# Reshaping a minibinder against an oxidoreductase subunit

The surface this binder covers is made largely of strands, bordered by loop and helix residues, and mixes nonpolar side chains with charged ones. It belongs to the putative delta subunit of a bacterial 2-oxoglutarate oxidoreductase.

Target sequence: MALRGAIVVDNEKCKGCGVCLANCPTNTIALAKEVNSKGYNFAFMASPESCTGCTNCATVCPDSCITVYRVKI

Starting binder, 76 residues: GGEFEIKDGPDKMKNQKLAIQFVEATAWLVKDLPVSDEVKDKFKKLADEAKNLSVDEIKKRAKDLVDEAEKEADKN

The predicted pose of the binder on its target:
């Protein structure tokens, strides 16, 4: 079963801990060189074509700043 | 669980930044859906324009496009 996913990150809640990218099996996520208003390098989809919608990033985020959307094809 | 279909996304967009990310994410997502290239291009164009639009306008256009994509995908 093939899954295609995407994530939305609430940049202002993100504290740049890096847990999401460490748990992303497809290496979709990186930390931005830009910072949010609190000075944190927030997470974003650096390689969106690789996302399968596994939800690991949303599950592990300690600040609950990630939402996962997916389709099944 | 913590997963959503793209049709649920526009109602969850609380601000312009989240709405922009949603549209950018869905522009990638629809590439794998069984929908026309015209529909896929509409998502890309909305993503390119989104920073110049209010959150309400982004949500309205995104909802229309998601509805259109769902109808095309259901026919395939």
């Amino acid at each position: 079963m093939a899954l295609r996913g995407a994530i939305v990150v609430d940049n202002e809640k993100c504290k740049g801990c890096g847990v999401c990218l460490a748990n992303c099996p497809t290496n979709t996520i990186a930390l931005a060189k830009e910072v949010n208003s609190k000075g944190y390098n927030f997470a974003f989809m650096a390689s969106p074509e690789s996302c399968t919608g596994c939800t690991n990033c949303a599950t592990v985020c300690p600040d609950s700043c990630i939402t996962v959307y997916r389709v099944k094809i | 669980g913590g997963e959503f279909e793209i049709k649920d996304g526009p109602d969850k967009m609380k601000n312009q930044k989240l709405a922009i990310q949603f549209v950018e994410a869905t522009a990638w997502l629809v590439k794998d859906l069984p929908v026309s290239d015209e529909v896929k291009d509409k998502f890309k164009k909305l993503a390119d324009e989104a920073k110049n639009l209010s959150v309400d306008e982004i949500k309205k256009r995104a909802k229309d496009l998601v509805d259109e994509a769902e109808k095309e995908a259901d026919k395939n």

All structures and binding outcomes here are computed predictions, not laboratory measurements. Each mutant is made from the template, meaning the best design so far, and compared with it. Replacements are always in the binder, and the residues they contact are the target's.

## W to Y at position 28

W28, in helix 1, rests against target P48 and E49. Does tyrosine do anything to binding at all? Not really: the prediction is neutral, and the template stays. Y28 keeps only the P48 contact, suggesting that the larger ring is dispensable.

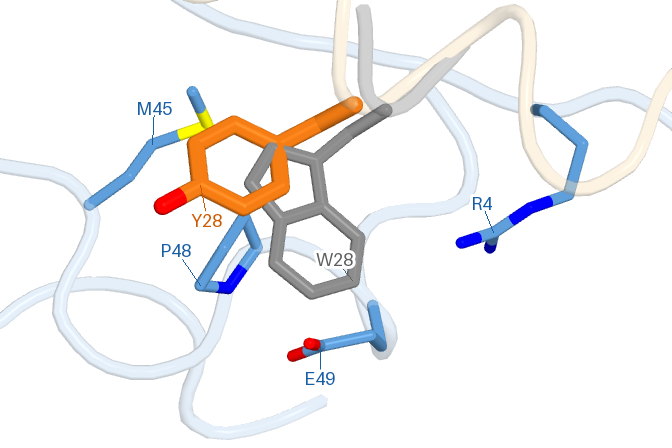
W to Y at position 28, with the old side chain gray, the new one orange, and target R4, M45, P48 and E49 blue. Only one of the repeated predictions is pictured each time, with dashes for its possible hydrogen bonds; a bond that most other predictions lack is treated as absent in the text.

## F to L at position 4

Loop residue F4 lies against target Y69. Leucine would impair recognition: true? True, by prediction. No reliable bound arrangement emerges, though the loss of contact between aromatic rings is a possible cause.

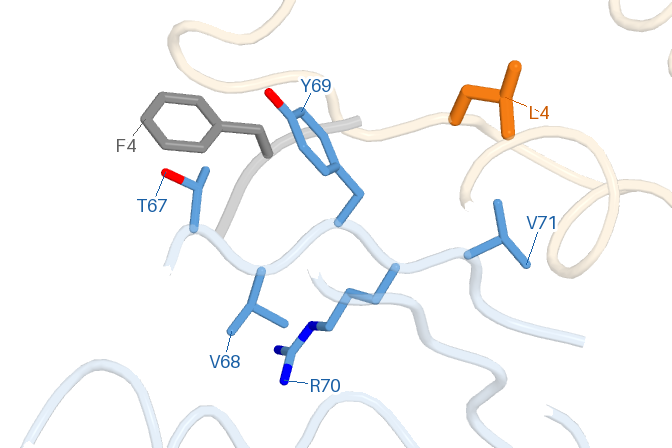
F to L at position 4, overlaid on the template pose near target Y69.

## E to D at position 3

Loop residue E3 grazes target R70. Would aspartate make binding weaker or stronger? Probably neither, as predicted binding is roughly equal, so E3 stays. D3 forms a salt bridge with R70, perhaps too exposed to water to add much.

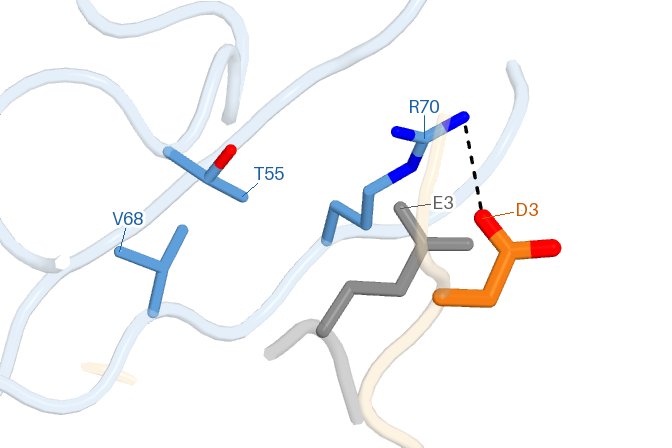
E to D at position 3, near target T55, V68 and R70.

## G to W at position 9

Loop residue G9 just reaches target Y69. Might tryptophan make this a weaker binder? Yes, it is predicted to be weaker, and its placement is uncertain. The loop may need glycine's flexibility or lack room for a large ring.

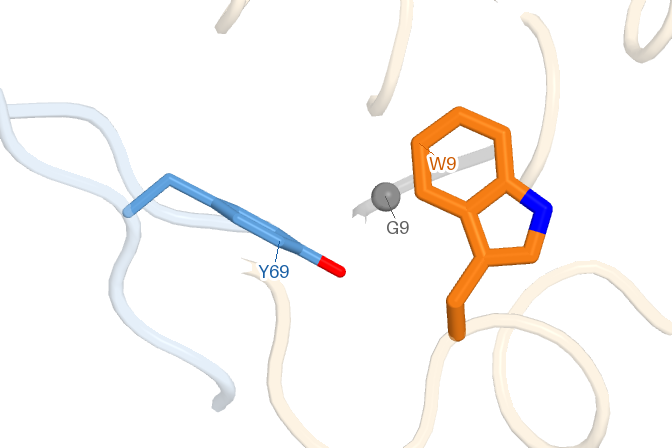
G to W at position 9, overlaid on the template pose near target Y69.

## L to N at position 18, F to Y at position 22

In helix 1, L18 touches target D10 and F22 touches target Y69. Do these replacements affect binding? They seem to: modelled binding weakens, with no dependable pose. Burying extra polar groups may be costly, but either replacement could be responsible.

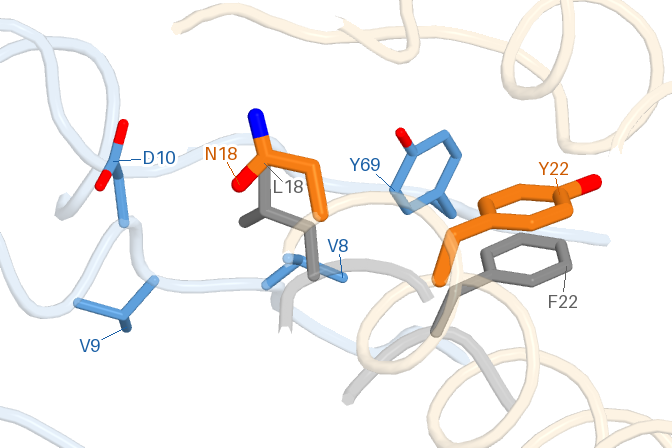
L to N at position 18 and F to Y at position 22, near target D10 and Y69.

## L to R at position 18, F to L at position 22

L18 and F22 again start against target D10 and Y69. Does this pair do anything to binding? Yes, it greatly weakens predicted binding and leaves the pose unresolved. Arginine could in principle pair with D10, but disturbed packing at either position may outweigh that.

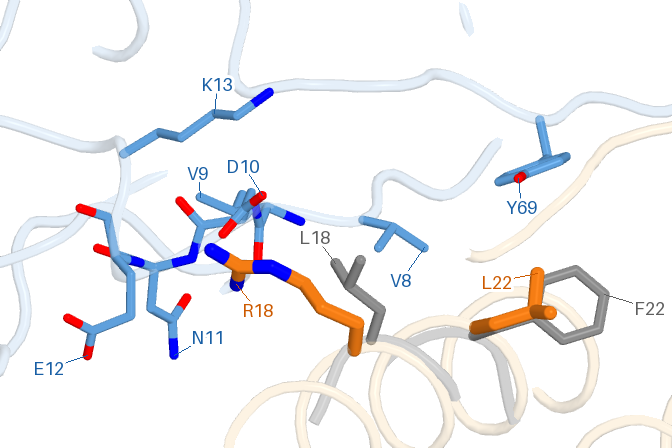
L to R at position 18 and F to L at position 22, overlaid on the template pose near target D10 and Y69.

## F to L at position 43

F43, in helix 2, has no lasting contact with the target. Leucine would impair recognition: true? Not true; predicted recognition improves, and this mutant becomes the template.

The binder shifts. Its K14 meets target E12, F22 reaches T67, and K59 gains a backbone hydrogen bond with Y69. Meanwhile F4 leaves Y69 and Q21 loses its hydrogen bond to N11. L43 itself still makes no steady contact, so it probably acts by repacking the binder's helices.

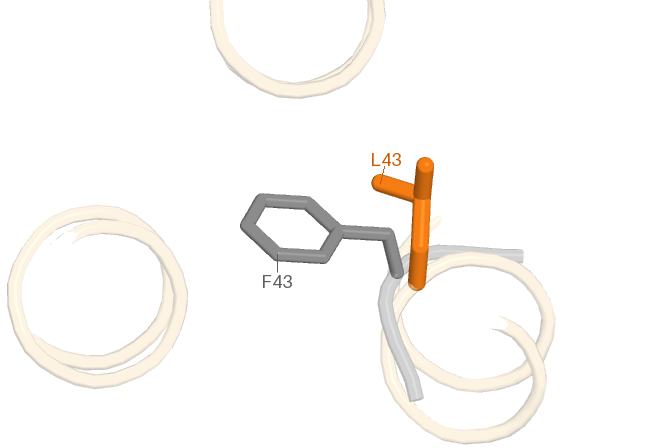
F to L at position 43, with the old binder overlaid on the new pose.

## E to I at position 70

E70, in helix 3, lies against target V71 and K72 and hydrogen bonds to the K72 backbone. Would the isoleucine mutant bind more weakly or more strongly? Far more weakly, the prediction says.

I70 keeps only V71. The binder shifts, pairing its E3 and E5 backbone with the target strand while losing contacts with target E12 and V9. Isoleucine's side chain cannot hydrogen bond, which may release an anchor.

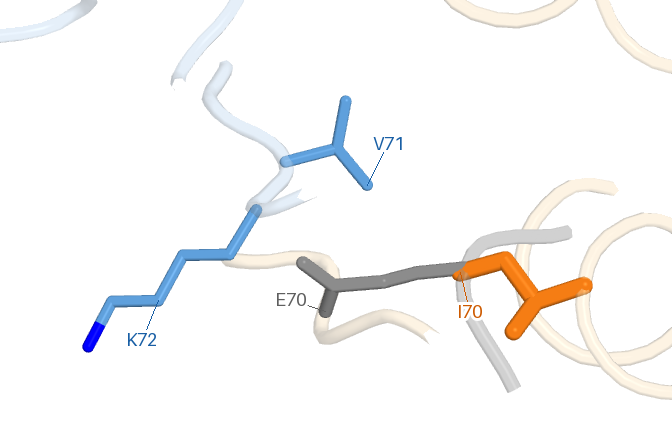
E to I at position 70, near target V71 and K72.

## Q to S at position 21, L to E at position 29

In helix 1, Q21 hydrogen bonds to the target V9 backbone, while L29 covers R4, G5, A6 and Y69. Might this pair make a weaker binder? Yes, much weaker in prediction, without a convincing pose. Serine may be too short for the bond, and glutamate may bury a charge.

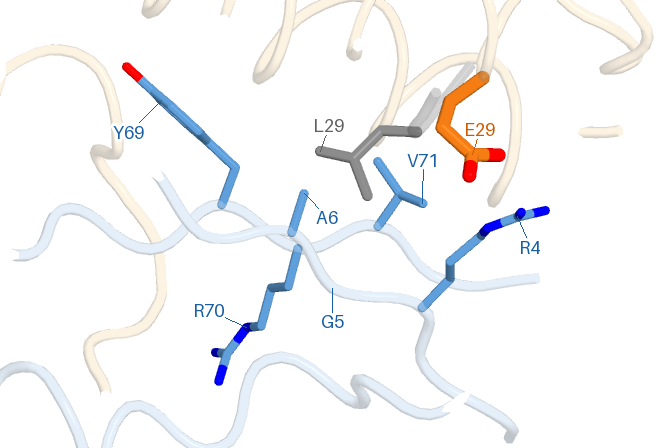
L to E at position 29, overlaid on the template pose near target R4, G5, A6 and Y69.

## L to F at position 18, K to E at position 31

L18 touches target D10, and K31, also in helix 1, sits near the similarly charged target R4. Is binding affected? It seems so: computed binding weakens sharply, and placement is uncertain. Glutamate should relieve the repulsion, so the bulky F18 is a suspect, though it is not tested alone.

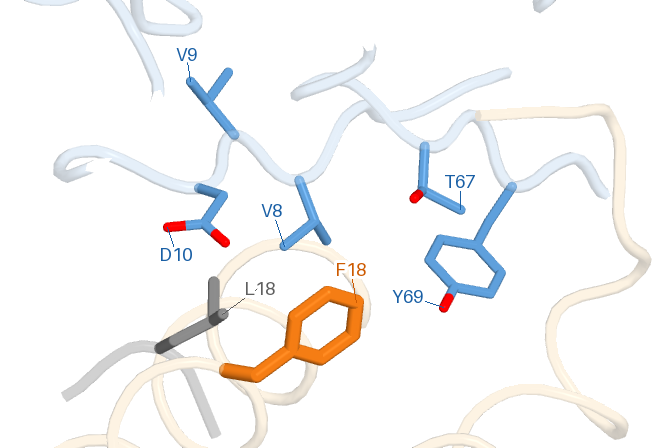
L to F at position 18, near target V8, V9 and D10.

## L to F at position 18, F to M at position 22

L18 meets target D10, while F22 spans V8, T67 and Y69. Do these replacements change binding at all? Yes, predicted binding falls steeply, with no settled pose. F18 again accompanies a large loss, hinting at crowding, but removing the ring at position 22 may also matter.

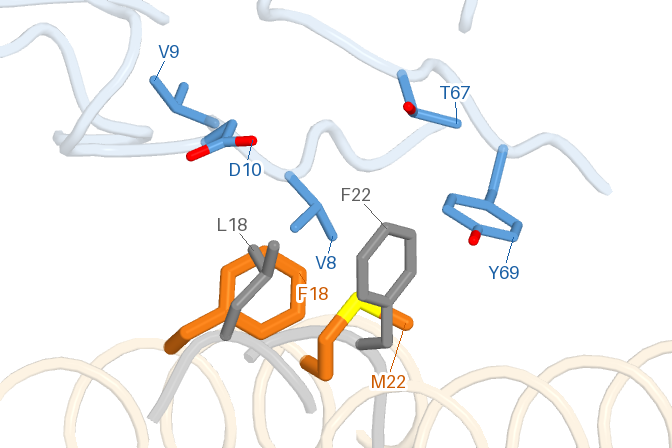
L to F at position 18 and F to M at position 22, near target V8, D10, T67 and Y69.

## K to V at position 59, V to E at position 66

In helix 3, K59 has a backbone hydrogen bond with target Y69, and V66 brushes R70 and V71. This pair would impair recognition: true? True, and severely, according to the prediction, which yields no trustworthy arrangement. Valine may destabilize the helix, or glutamate may suit its nonpolar surroundings poorly.

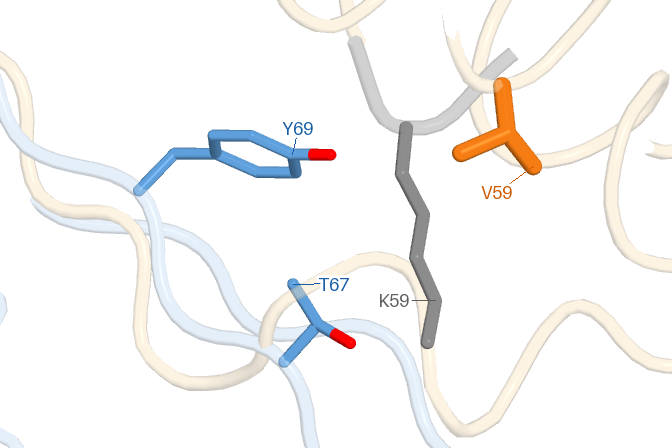
K to V at position 59, overlaid on the template pose near target T67 and Y69.

## K to R at position 63, V to I at position 66

K63, in helix 3, leans on target Y69, and V66 skims R70 and V71. Would this mutant be weaker or stronger? Probably neither; expected binding is about equal, and the template stays. R63 and I66 both touch Y69, and their similar chemistry to the originals may explain the tie.

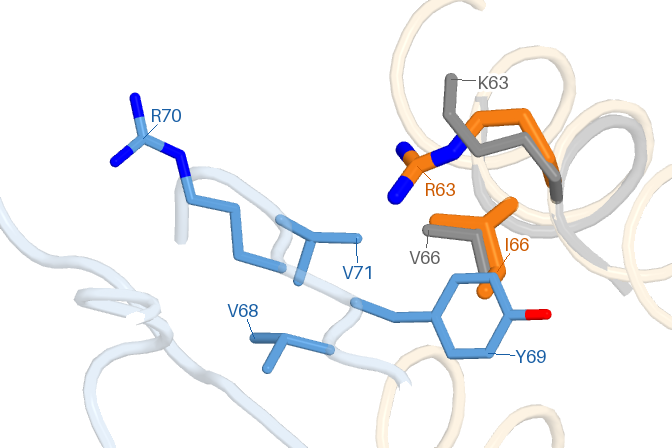
K to R at position 63 and V to I at position 66, near target Y69, R70 and V71.

## T to V at position 26, W to Y at position 28

In helix 1, T26 has no steady target partner, while W28 touches R4, P48 and E49. Might this pair make a weaker binder? It is predicted to be stronger, in fact, and both replacements enter the template.

Y28 touches R4 and P48 and hydrogen bonds to the P48 backbone. Binder L29 gains a backbone hydrogen bond with R4, and V66 reaches Y69. V26 makes no steady contact but may improve internal packing. Y28 alone is neutral on the starting design, which hints at a role for V26, although the templates differ.

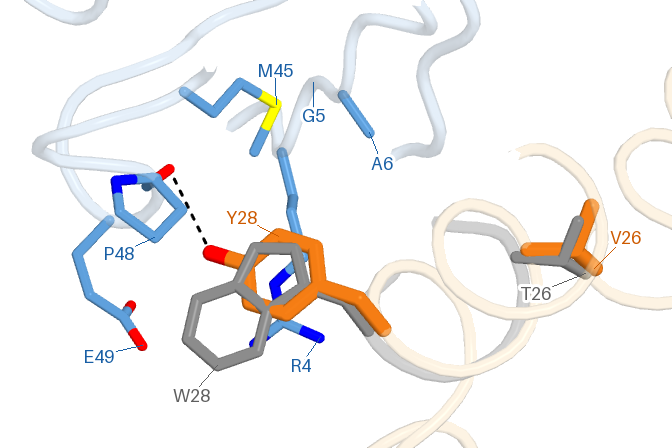
T to V at position 26 and W to Y at position 28, near target R4, P48 and E49.

## F to A at position 22, A to M at position 62

F22 covers target V8, T67 and Y69, and A62, in helix 3, also touches Y69. Does this pair affect binding? It seems to: modelled binding weakens greatly.

A22 keeps only Y69, M62 has no steady partner, and the shifted binder loses its hydrogen bonds to the V9 and P48 backbones. Bulk added on helix 3 apparently cannot stand in for the missing ring.

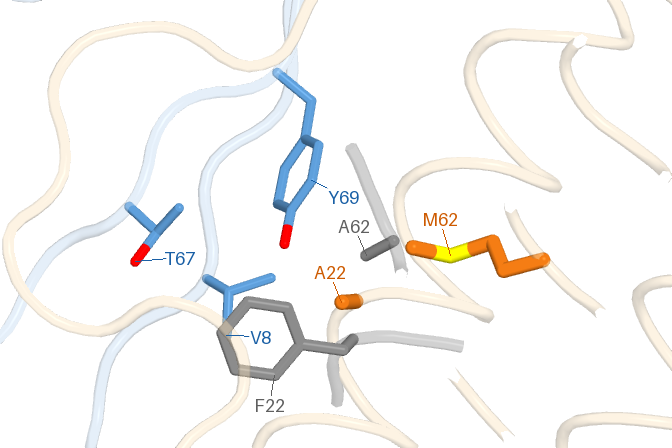
F to A at position 22 and A to M at position 62, near target V8, T67 and Y69.

## K to L at position 63, D to S at position 74

In helix 3, K63 touches target Y69 and D74 forms a salt bridge with K72. Do these replacements do anything to binding? Yes, predicted binding is far weaker. Neither new residue holds a contact, and binder F22 leaves V8 and T67 as the pose shifts. One or both original residues probably help position helix 3.

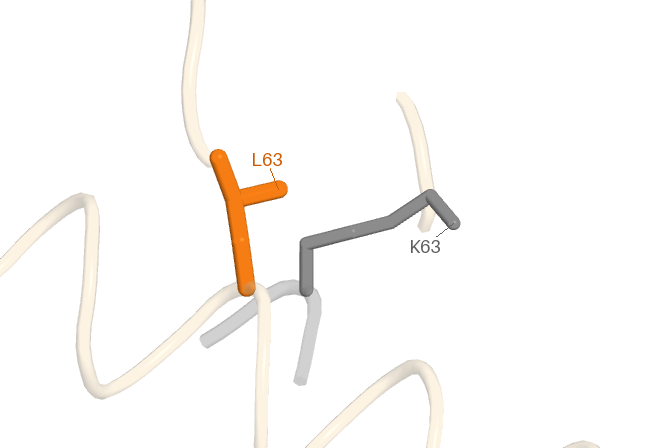
K to L at position 63, with the old binder overlaid on the new pose.

## F to H at position 22, V to L at position 66

F22 sits against target V8, T67 and Y69, and V66 against Y69. This pair would impair recognition: true? Not true; computed recognition improves, and both replacements are kept.

H22 preserves the ring's contacts and adds a hydrogen bond to Y69, while L66 spans Y69 and V71. Binder A25 and V26 now touch Y69, and L29 reaches R70. The gains seemingly outweigh the loss of Y28's packing against P48 and of the hydrogen bonds from Q21 to V9 and L29 to R4. Neither replacement can be credited alone.

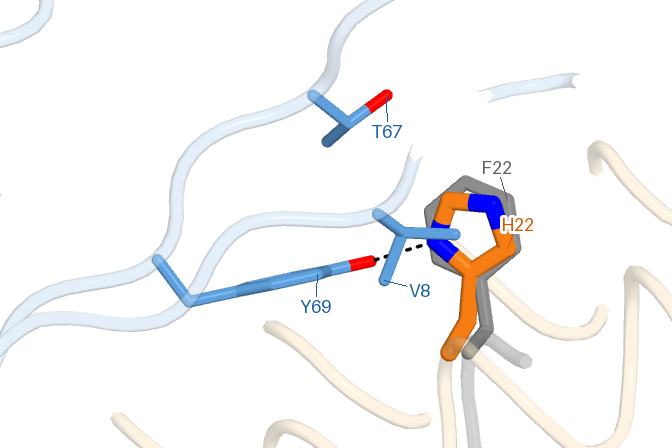
F to H at position 22, near target V8, T67 and Y69.

## What this target wants from a binder

That last mutant is the best overall, predicted to bind far better than the start. It carries H22, V26, Y28, L43 and L66.

Final sequence: GGEFEIKDGPDKMKNQKLAIQHVEAVAYLVKDLPVSDEVKDKLKKLADEAKNLSVDEIKKRAKDLLDEAEKEADKN

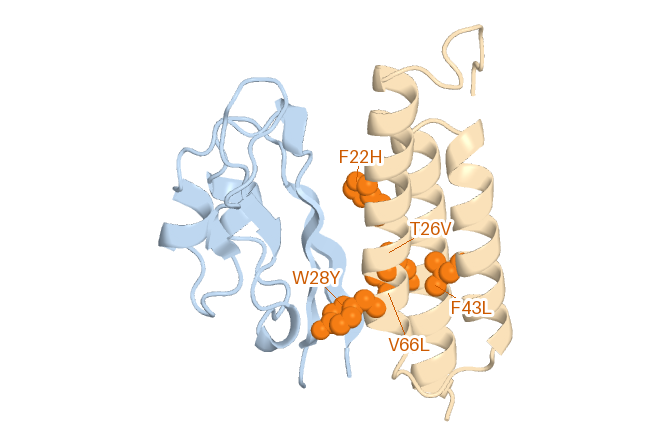
The final complex, with the target pale blue, the binder pale orange and the changed side chains as orange spheres.

The predictions favor a binder that surrounds target Y69 and V71. That means a ring at position 22, with histidine offering a hydrogen bond too, compact nonpolar residues at 25 and 26, leucines at 29, 33 and 66, and lysine or arginine at 63. Away from the interface, they favor leucine over phenylalanine at 43.

Around the edge, the favored design sets binder K14 and L18 against target E12 and D10, Y28 at the target P48 backbone, and acidic D32, E70 and D74 by target R4 and K72. The predictions argue against isoleucine at 70 and, on the starting design, leucine at 4 or tryptophan at 9. Less certainly, since these replacements come in pairs, they discourage changing L18, shortening Q21, removing the ring at 22, putting glutamate at 29 or 66, or stripping charged residues from helix 3.